Side-chain changes in a nanobody designed against ribonuclease HI

The starting design is a 116-residue nanobody (VHH), modelled against a surface of helix and adjoining loop on ribonuclease HI from Nitrososphaeria. All structures and binding effects described here come from computation rather than measurement. Residues are numbered sequentially along each chain, not by an antibody scheme.

Target sequence: MAISVYVDGSGGPNGGFGYFVKETGESFYEKKPEITNNQAEYMAIIAALKKFVDSTDDIAIFSDSKNTISQLNHEFAINNEKLRELAREAWSLIGKYSKITLLWVPRKENLAGKMLGS

Starting design: QLQLVESGGGLVQAGGSLRLSCTASGSTYSMGWFRQGPGKEREFVAYINWRDGSTYYADSVKGRFTISRDNAKNTLYLQMNSLKSEDTAVYYCAAKVSPSDAPYVWGKGTRVTVSS

Binder residues S30, Y47, K96 and Y104 gather around target H74, with Y104 hydrogen-bonding to it and binder K96 to neighbouring N73. Binder Y29 and P99 rest against target E75, while binder Y56 lies against target I78, R84 and W91. The framework also takes part: binder F44 covers target R88, W91 and S92, and binder F34, R42 and W106 meet target G95. Binder E41 forms a salt bridge with target K96, close to the like charge of target D54. This design is the current lead at the outset.

The K96Y/Y104M variant is predicted to bind worse and is dropped. In the current lead these two CDR3 residues hydrogen-bond to target N73 and H74. The changes remove a flexible amine and a phenolic ring, plausibly costing both bonds, but the variant has no reliable pose in which to check this.

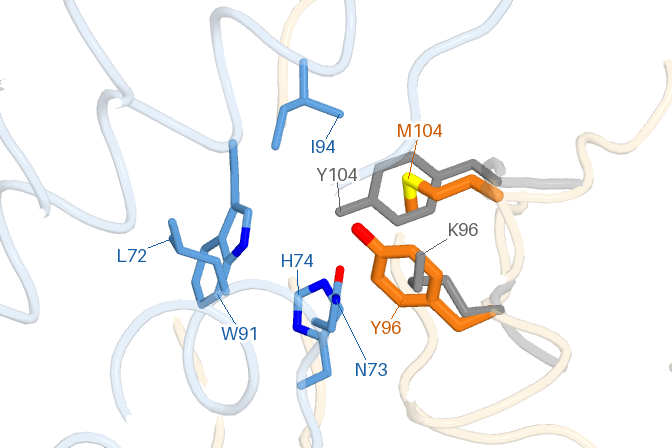
K96Y/Y104M is laid onto the earlier design's pose, with old side chains gray, new ones orange, and target L72, N73, H74, W91 and I94 blue. The close-ups each come from a single predicted structure, whose polar contacts are dashed; the text goes by what most predictions agree on, which may be fewer bonds.

The expectation for S54W/D101M is that it weakens binding. Binder S54 only grazes target A77, as binder D101 does target T101 and L103. Larger hydrophobic groups could in principle extend such marginal contacts, yet the variant cannot be placed with confidence, and neither change can be singled out.

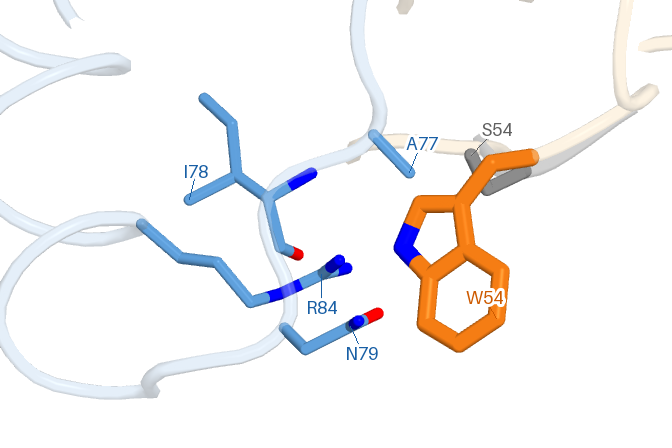
S54W is shown with target A77, I78, N79 and R84.

When the binder is modified by P99N/Y104W, its predicted affinity falls. Binder P99 rests on target E75, and binder Y104 bonds to target H74 while touching I94. No dependable pose emerges; asparagine may loosen CDR3, and the larger indole may be unable to reproduce the tyrosine's bond.

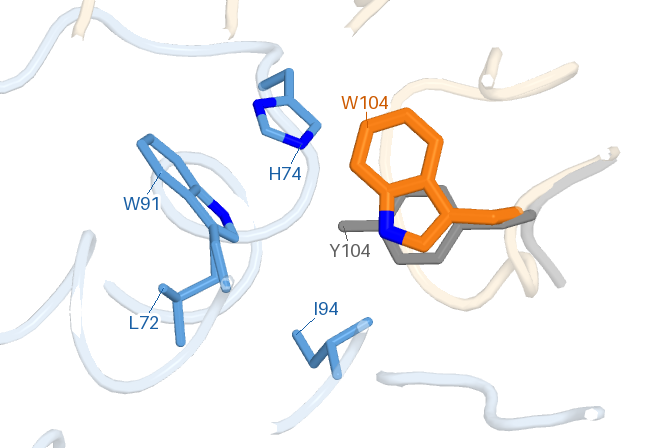
Y104W is overlaid on the earlier design's pose beside target L72, H74, W91 and I94.

With S30D/P99G, binding drops, according to the model. Aspartate puts a charge where binder S30 lies against target H74, and glycine removes the proline ring that meets target E75. Either could be costly, though the variant's placement is too uncertain to tell.

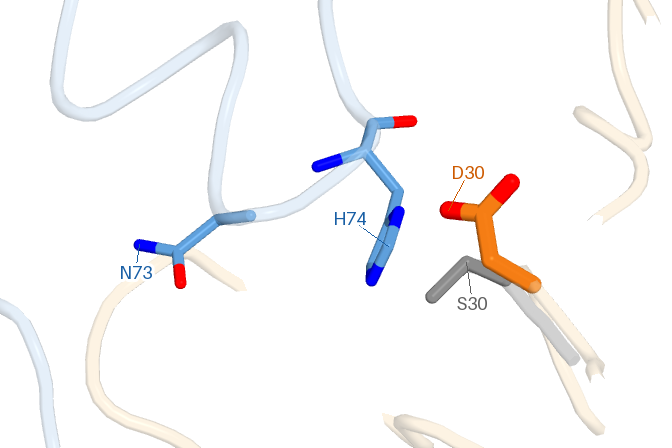
S30D is shown with target N73 and H74.

After K96F/A102W, the binder is predicted to bind more loosely. Phenylalanine cannot make the hydrogen bond from binder K96 to target N73, and tryptophan adds considerable bulk where binder A102 only brushes target T101. The new contacts are unresolved, and the starting design remains the current lead.

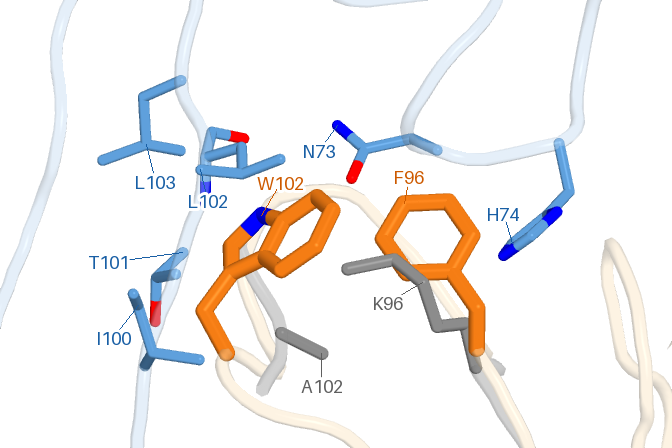
K96F/A102W is laid onto the earlier design's pose with target N73, H74, I100, T101, L102 and L103.

For N49Q/A102T, binding is expected to increase relative to the current lead. Binder N49, in CDR2, only skims the target loop from H74 to A77. Glutamine, one methylene longer, hydrogen-bonds to the backbone of target H74 and E75 and lies against A77. Binder T102 makes no lasting contact, so the added reach at 49 is the likelier explanation, although it is not tested alone. The gain comes despite binder K62 approaching the like charge of target R88. Both changes are carried forward.

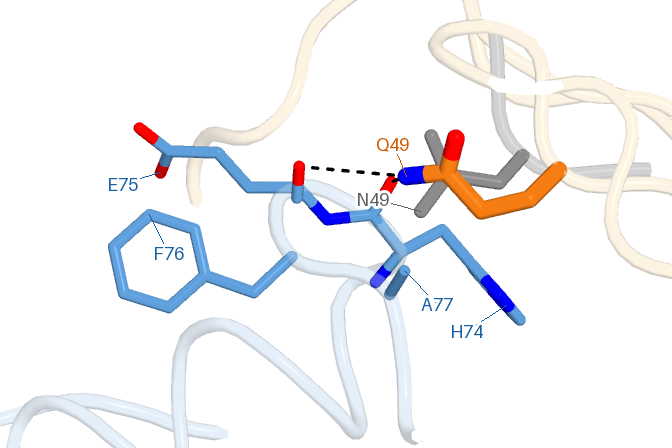
N49Q is shown with target H74, E75, F76 and A77.

The Y47L/Y56Q variant is predicted to bind far worse and is set aside. In the current lead, binder Y47 hydrogen-bonds to target H74 and touches W91, while binder Y56 bonds to the backbone of target I78 and lies against I78, R84 and W91. Removing both rings probably strips much of the cover from the target tryptophan, and no credible pose remains.

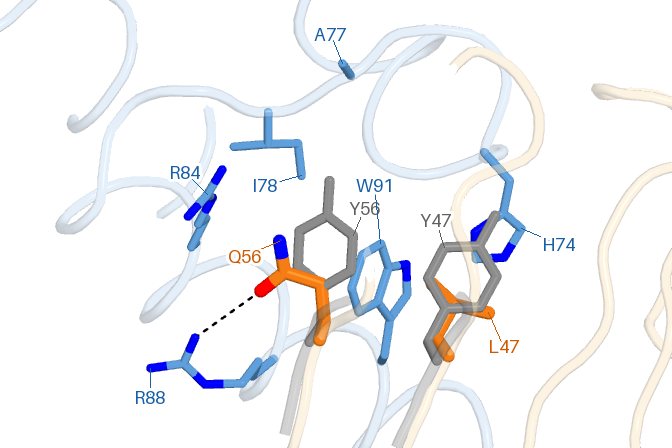
Y47L/Y56Q is shown with target H74, A77, I78, R84, R88 and W91.

The prediction for Y56W/P103Y is that it greatly weakens binding. Tryptophan keeps binder position 56 aromatic but lacks the hydroxyl that reaches the backbone of target I78. Binder P103 scarcely meets target I100, though its ring may shape CDR3. With the complex poorly defined, the two effects cannot be separated.

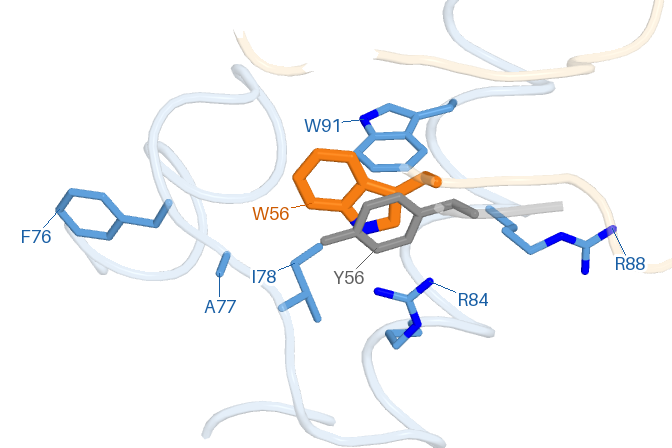
Y56W is shown with target F76, A77, I78, R84, R88 and W91.

When the binder is modified by W50L/T55Q, its computed affinity rises. Binder W50 has only glancing contact with target H74 and E75, and L50 has no persistent contact. Binder position 55 hydrogen-bonds to target R84 through its own backbone both before and after. The contacts do not explain the gain. Both changes join the current lead.

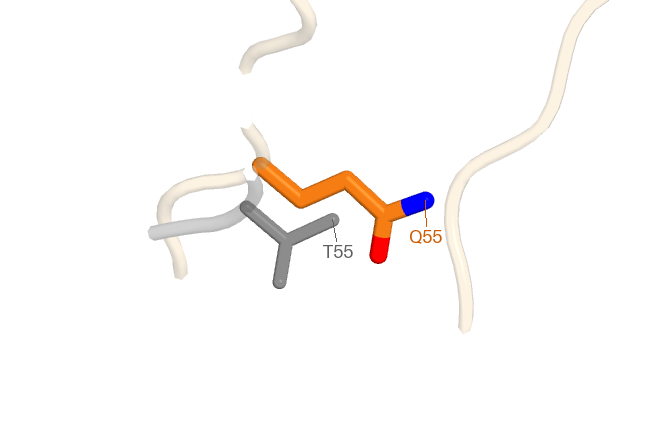
T55Q is shown, with no target residue close enough to be drawn.

With Y104F, binding drops sharply in the model. Binder Y104 lies against target H74 and I94 and hydrogen-bonds to the histidine. Phenylalanine lacks only the hydroxyl, yet the variant has no reliable pose. This single change suggests that the hydroxyl's bond to H74 helps fix the binder in place, and that a ring alone is insufficient.

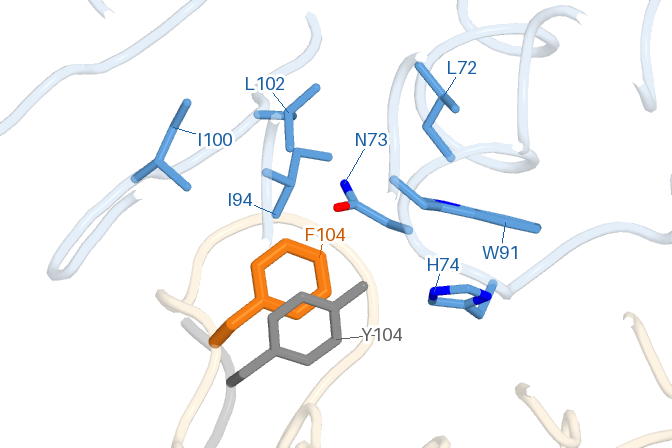
Y104F is shown with target L72, N73, H74, W91, I94, I100 and L102.

After Q49S/Y104W, the binder is expected to bind much more loosely. Serine is probably too short to reach the backbone of target H74 and E75 as binder Q49 does, and tryptophan gives up the tyrosine hydroxyl directed at H74. Two attachments to one target loop are altered together, and the binder's position becomes uncertain.

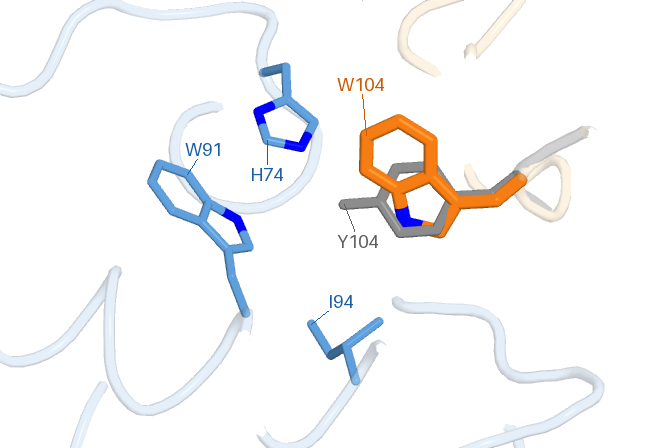
Y104W is overlaid on the earlier design's pose beside target H74, W91 and I94.

For Y47L/Y104E, binding is expected to fall far below that of the current lead. Both binder tyrosines press against target H74. The variant yields no trustworthy pose, perhaps because it removes both rings and brings a carboxylate toward the nonpolar target I94.

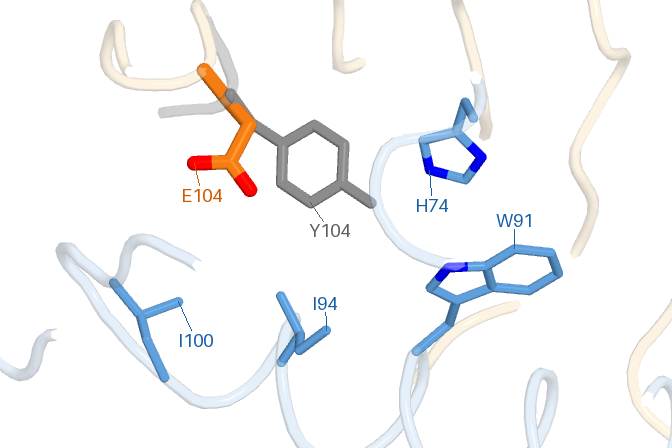
Y104E is laid onto the earlier design's pose with target H74, W91, I94 and I100.

The R51N variant is predicted to bind far better and becomes the current lead. Binder N51 hydrogen-bonds to the backbone of target E75, just as arginine does, while nearby binder Q49 exchanges its bond to the backbone of E75 for one to that of target F76. A short, neutral amide may make the same link with less loss of side-chain freedom, and may let the two binder residues spread their bonds along the loop.

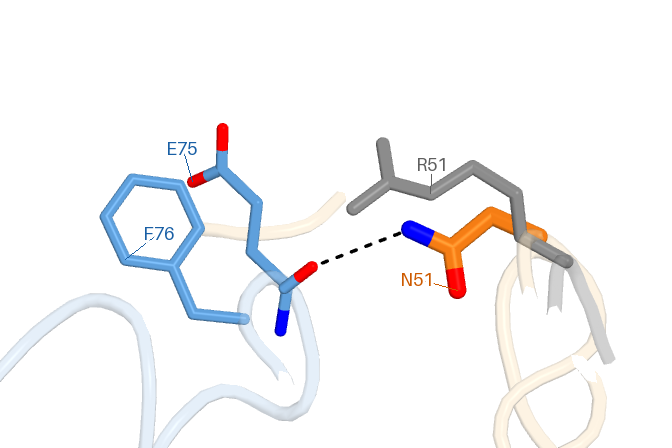
R51N is shown with target E75 and F76.

The expectation for Q55T/P103G is that it weakens binding substantially. The restored threonine keeps the backbone bond to target R84. Binder P103, however, lies against target K99 in the current lead, whereas glycine only grazes target I100. Lost packing and a more flexible CDR3 are plausible causes, and a new contact between binder K96 and target N73 does not compensate.

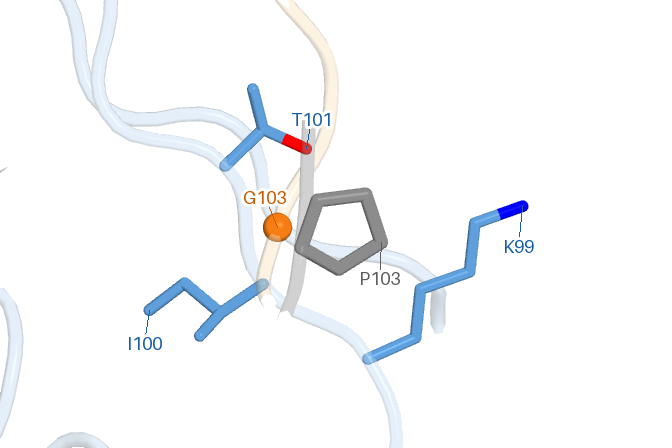
P103G is shown with target K99, I100 and T101.

When the binder is modified by D101V, its predicted affinity falls steeply. Binder D101 rests against target L103, but valine, although more hydrophobic, finds no stable contact. Binder Q49 also loses its bond to target F76, while the backbone of binder Y57 gains one to target R88. These distant effects suggest that the aspartate helps set how the whole binder sits.

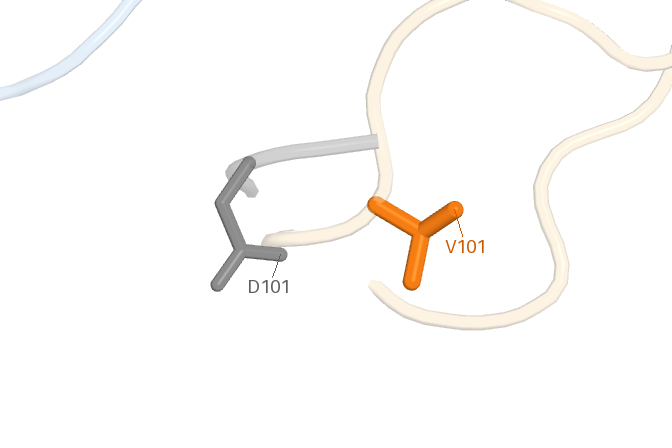
D101V is shown with the old binder laid onto the new pose and no target residue near enough to be drawn.

With Q55T/D101V, modelled binding drops far below that of the current lead. The changes affect the binder's points of contact with target R84 and L103, and no clear pose is found. D101V alone causes a large predicted loss, so the result says little about threonine at 55.

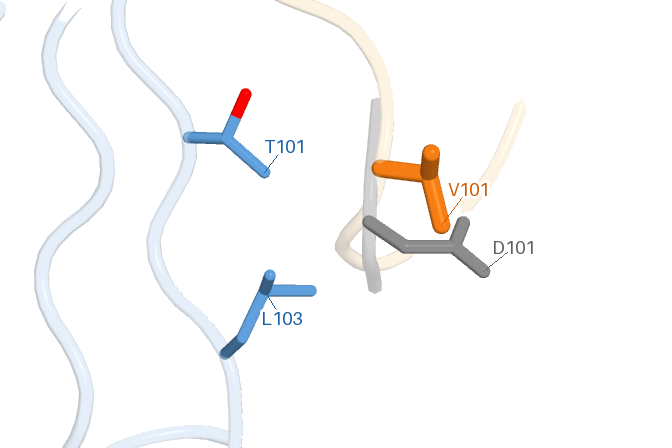
D101V is shown with target T101 and L103.

After P103G alone, the binder is predicted to bind much more loosely. Contact with target K99 again gives way to a light touch on I100, and binder S30 comes off target H74. New contacts from binder Y57 to target R88 and from binder T102 to target T101 do not make up the difference. Losing the proline is therefore sufficient for a large decline, possibly because its ring both meets the target and stiffens CDR3.

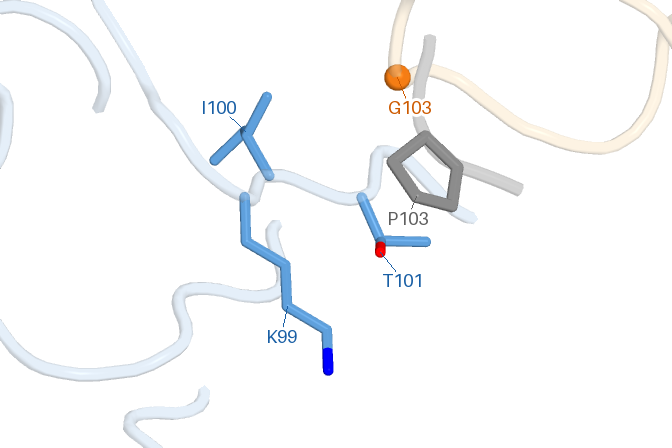
P103G is shown beside target K99, I100 and T101.

For N51D, binding is expected to decrease greatly relative to the current lead. Aspartate nearly matches asparagine in shape, but it is charged and cannot donate a hydrogen bond. Arginine and asparagine can both donate, and both bond to the backbone of target E75, so this position probably needs a donor. Repulsion from the E75 carboxylate may also contribute, though the variant's pose is unresolved.

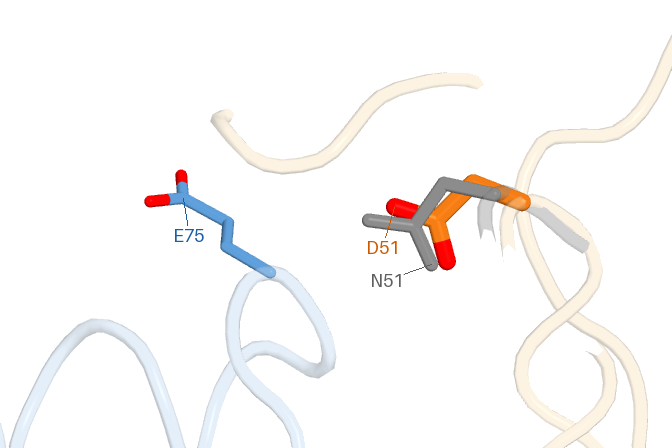
N51D is shown with target E75.

The Q55L variant is predicted to bind worse and is not kept. The bond from the binder's backbone to target R84 persists with leucine, as it does with threonine and glutamine. The contacts therefore leave the preference for glutamine unexplained.

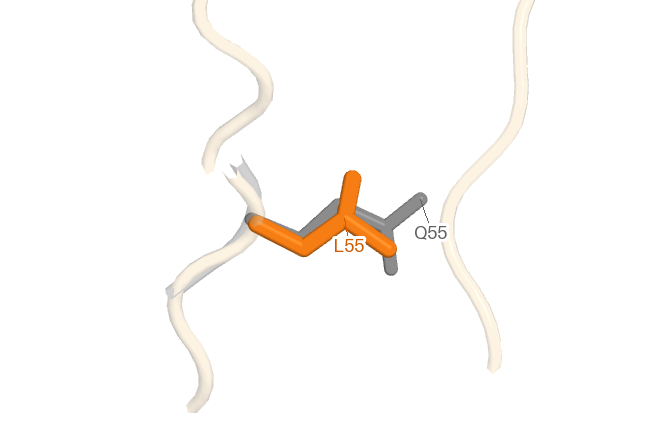
Q55L is shown, with no target residue within drawing range.

The best design overall carries N49Q/W50L/R51N/T55Q/A102T. It is predicted to bind far better than the starting design, and its interface is modelled with confidence.

Final design: QLQLVESGGGLVQAGGSLRLSCTASGSTYSMGWFRQGPGKEREFVAYIQLNDGSQYYADSVKGRFTISRDNAKNTLYLQMNSLKSEDTAVYYCAAKVSPSDTPYVWGKGTRVTVSS

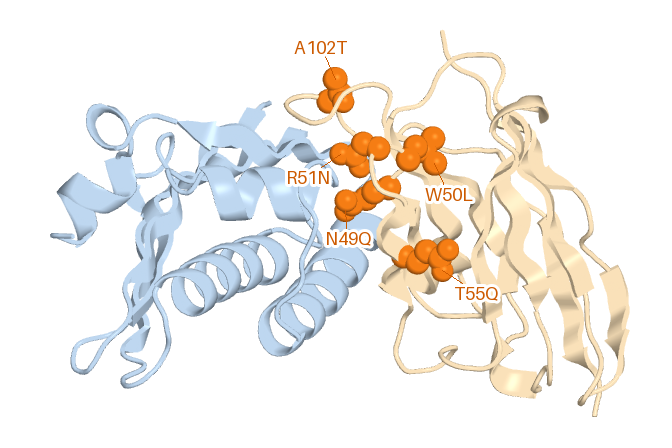
The whole final complex is shown with the target pale blue, the binder pale orange, and side chains that differ from the start as orange spheres.

The predictions favor a binder that meets the target's H74 to F76 loop with well-placed hydrogen bonds. Single changes support tyrosine at binder 104, with its hydroxyl on target H74, and asparagine at binder 51, facing the backbone of target E75. They also support aspartate at binder 101 and proline at 103 against the target strand, and glutamine over leucine at binder 55. Paired changes point less firmly to glutamine at binder 49 for the loop backbone, lysine at binder 96 for target N73, and tyrosines at binder 47 and 56 for target H74 and the I78, R84 and W91 patch, respectively. The framework contacts of binder F34, E41, R42, F44 and W106 persist in the final design but are untested.

The predictions disfavor removing the hydroxyl at binder 104, placing an acid at 51, putting valine at 101, and exchanging CDR3 prolines for glycine. No variant that introduces a tryptophan is predicted to improve binding, although each carries a second change. This surface appears to favor neutral polar side chains of suitable length, backed by the existing tyrosines, over added hydrophobic bulk.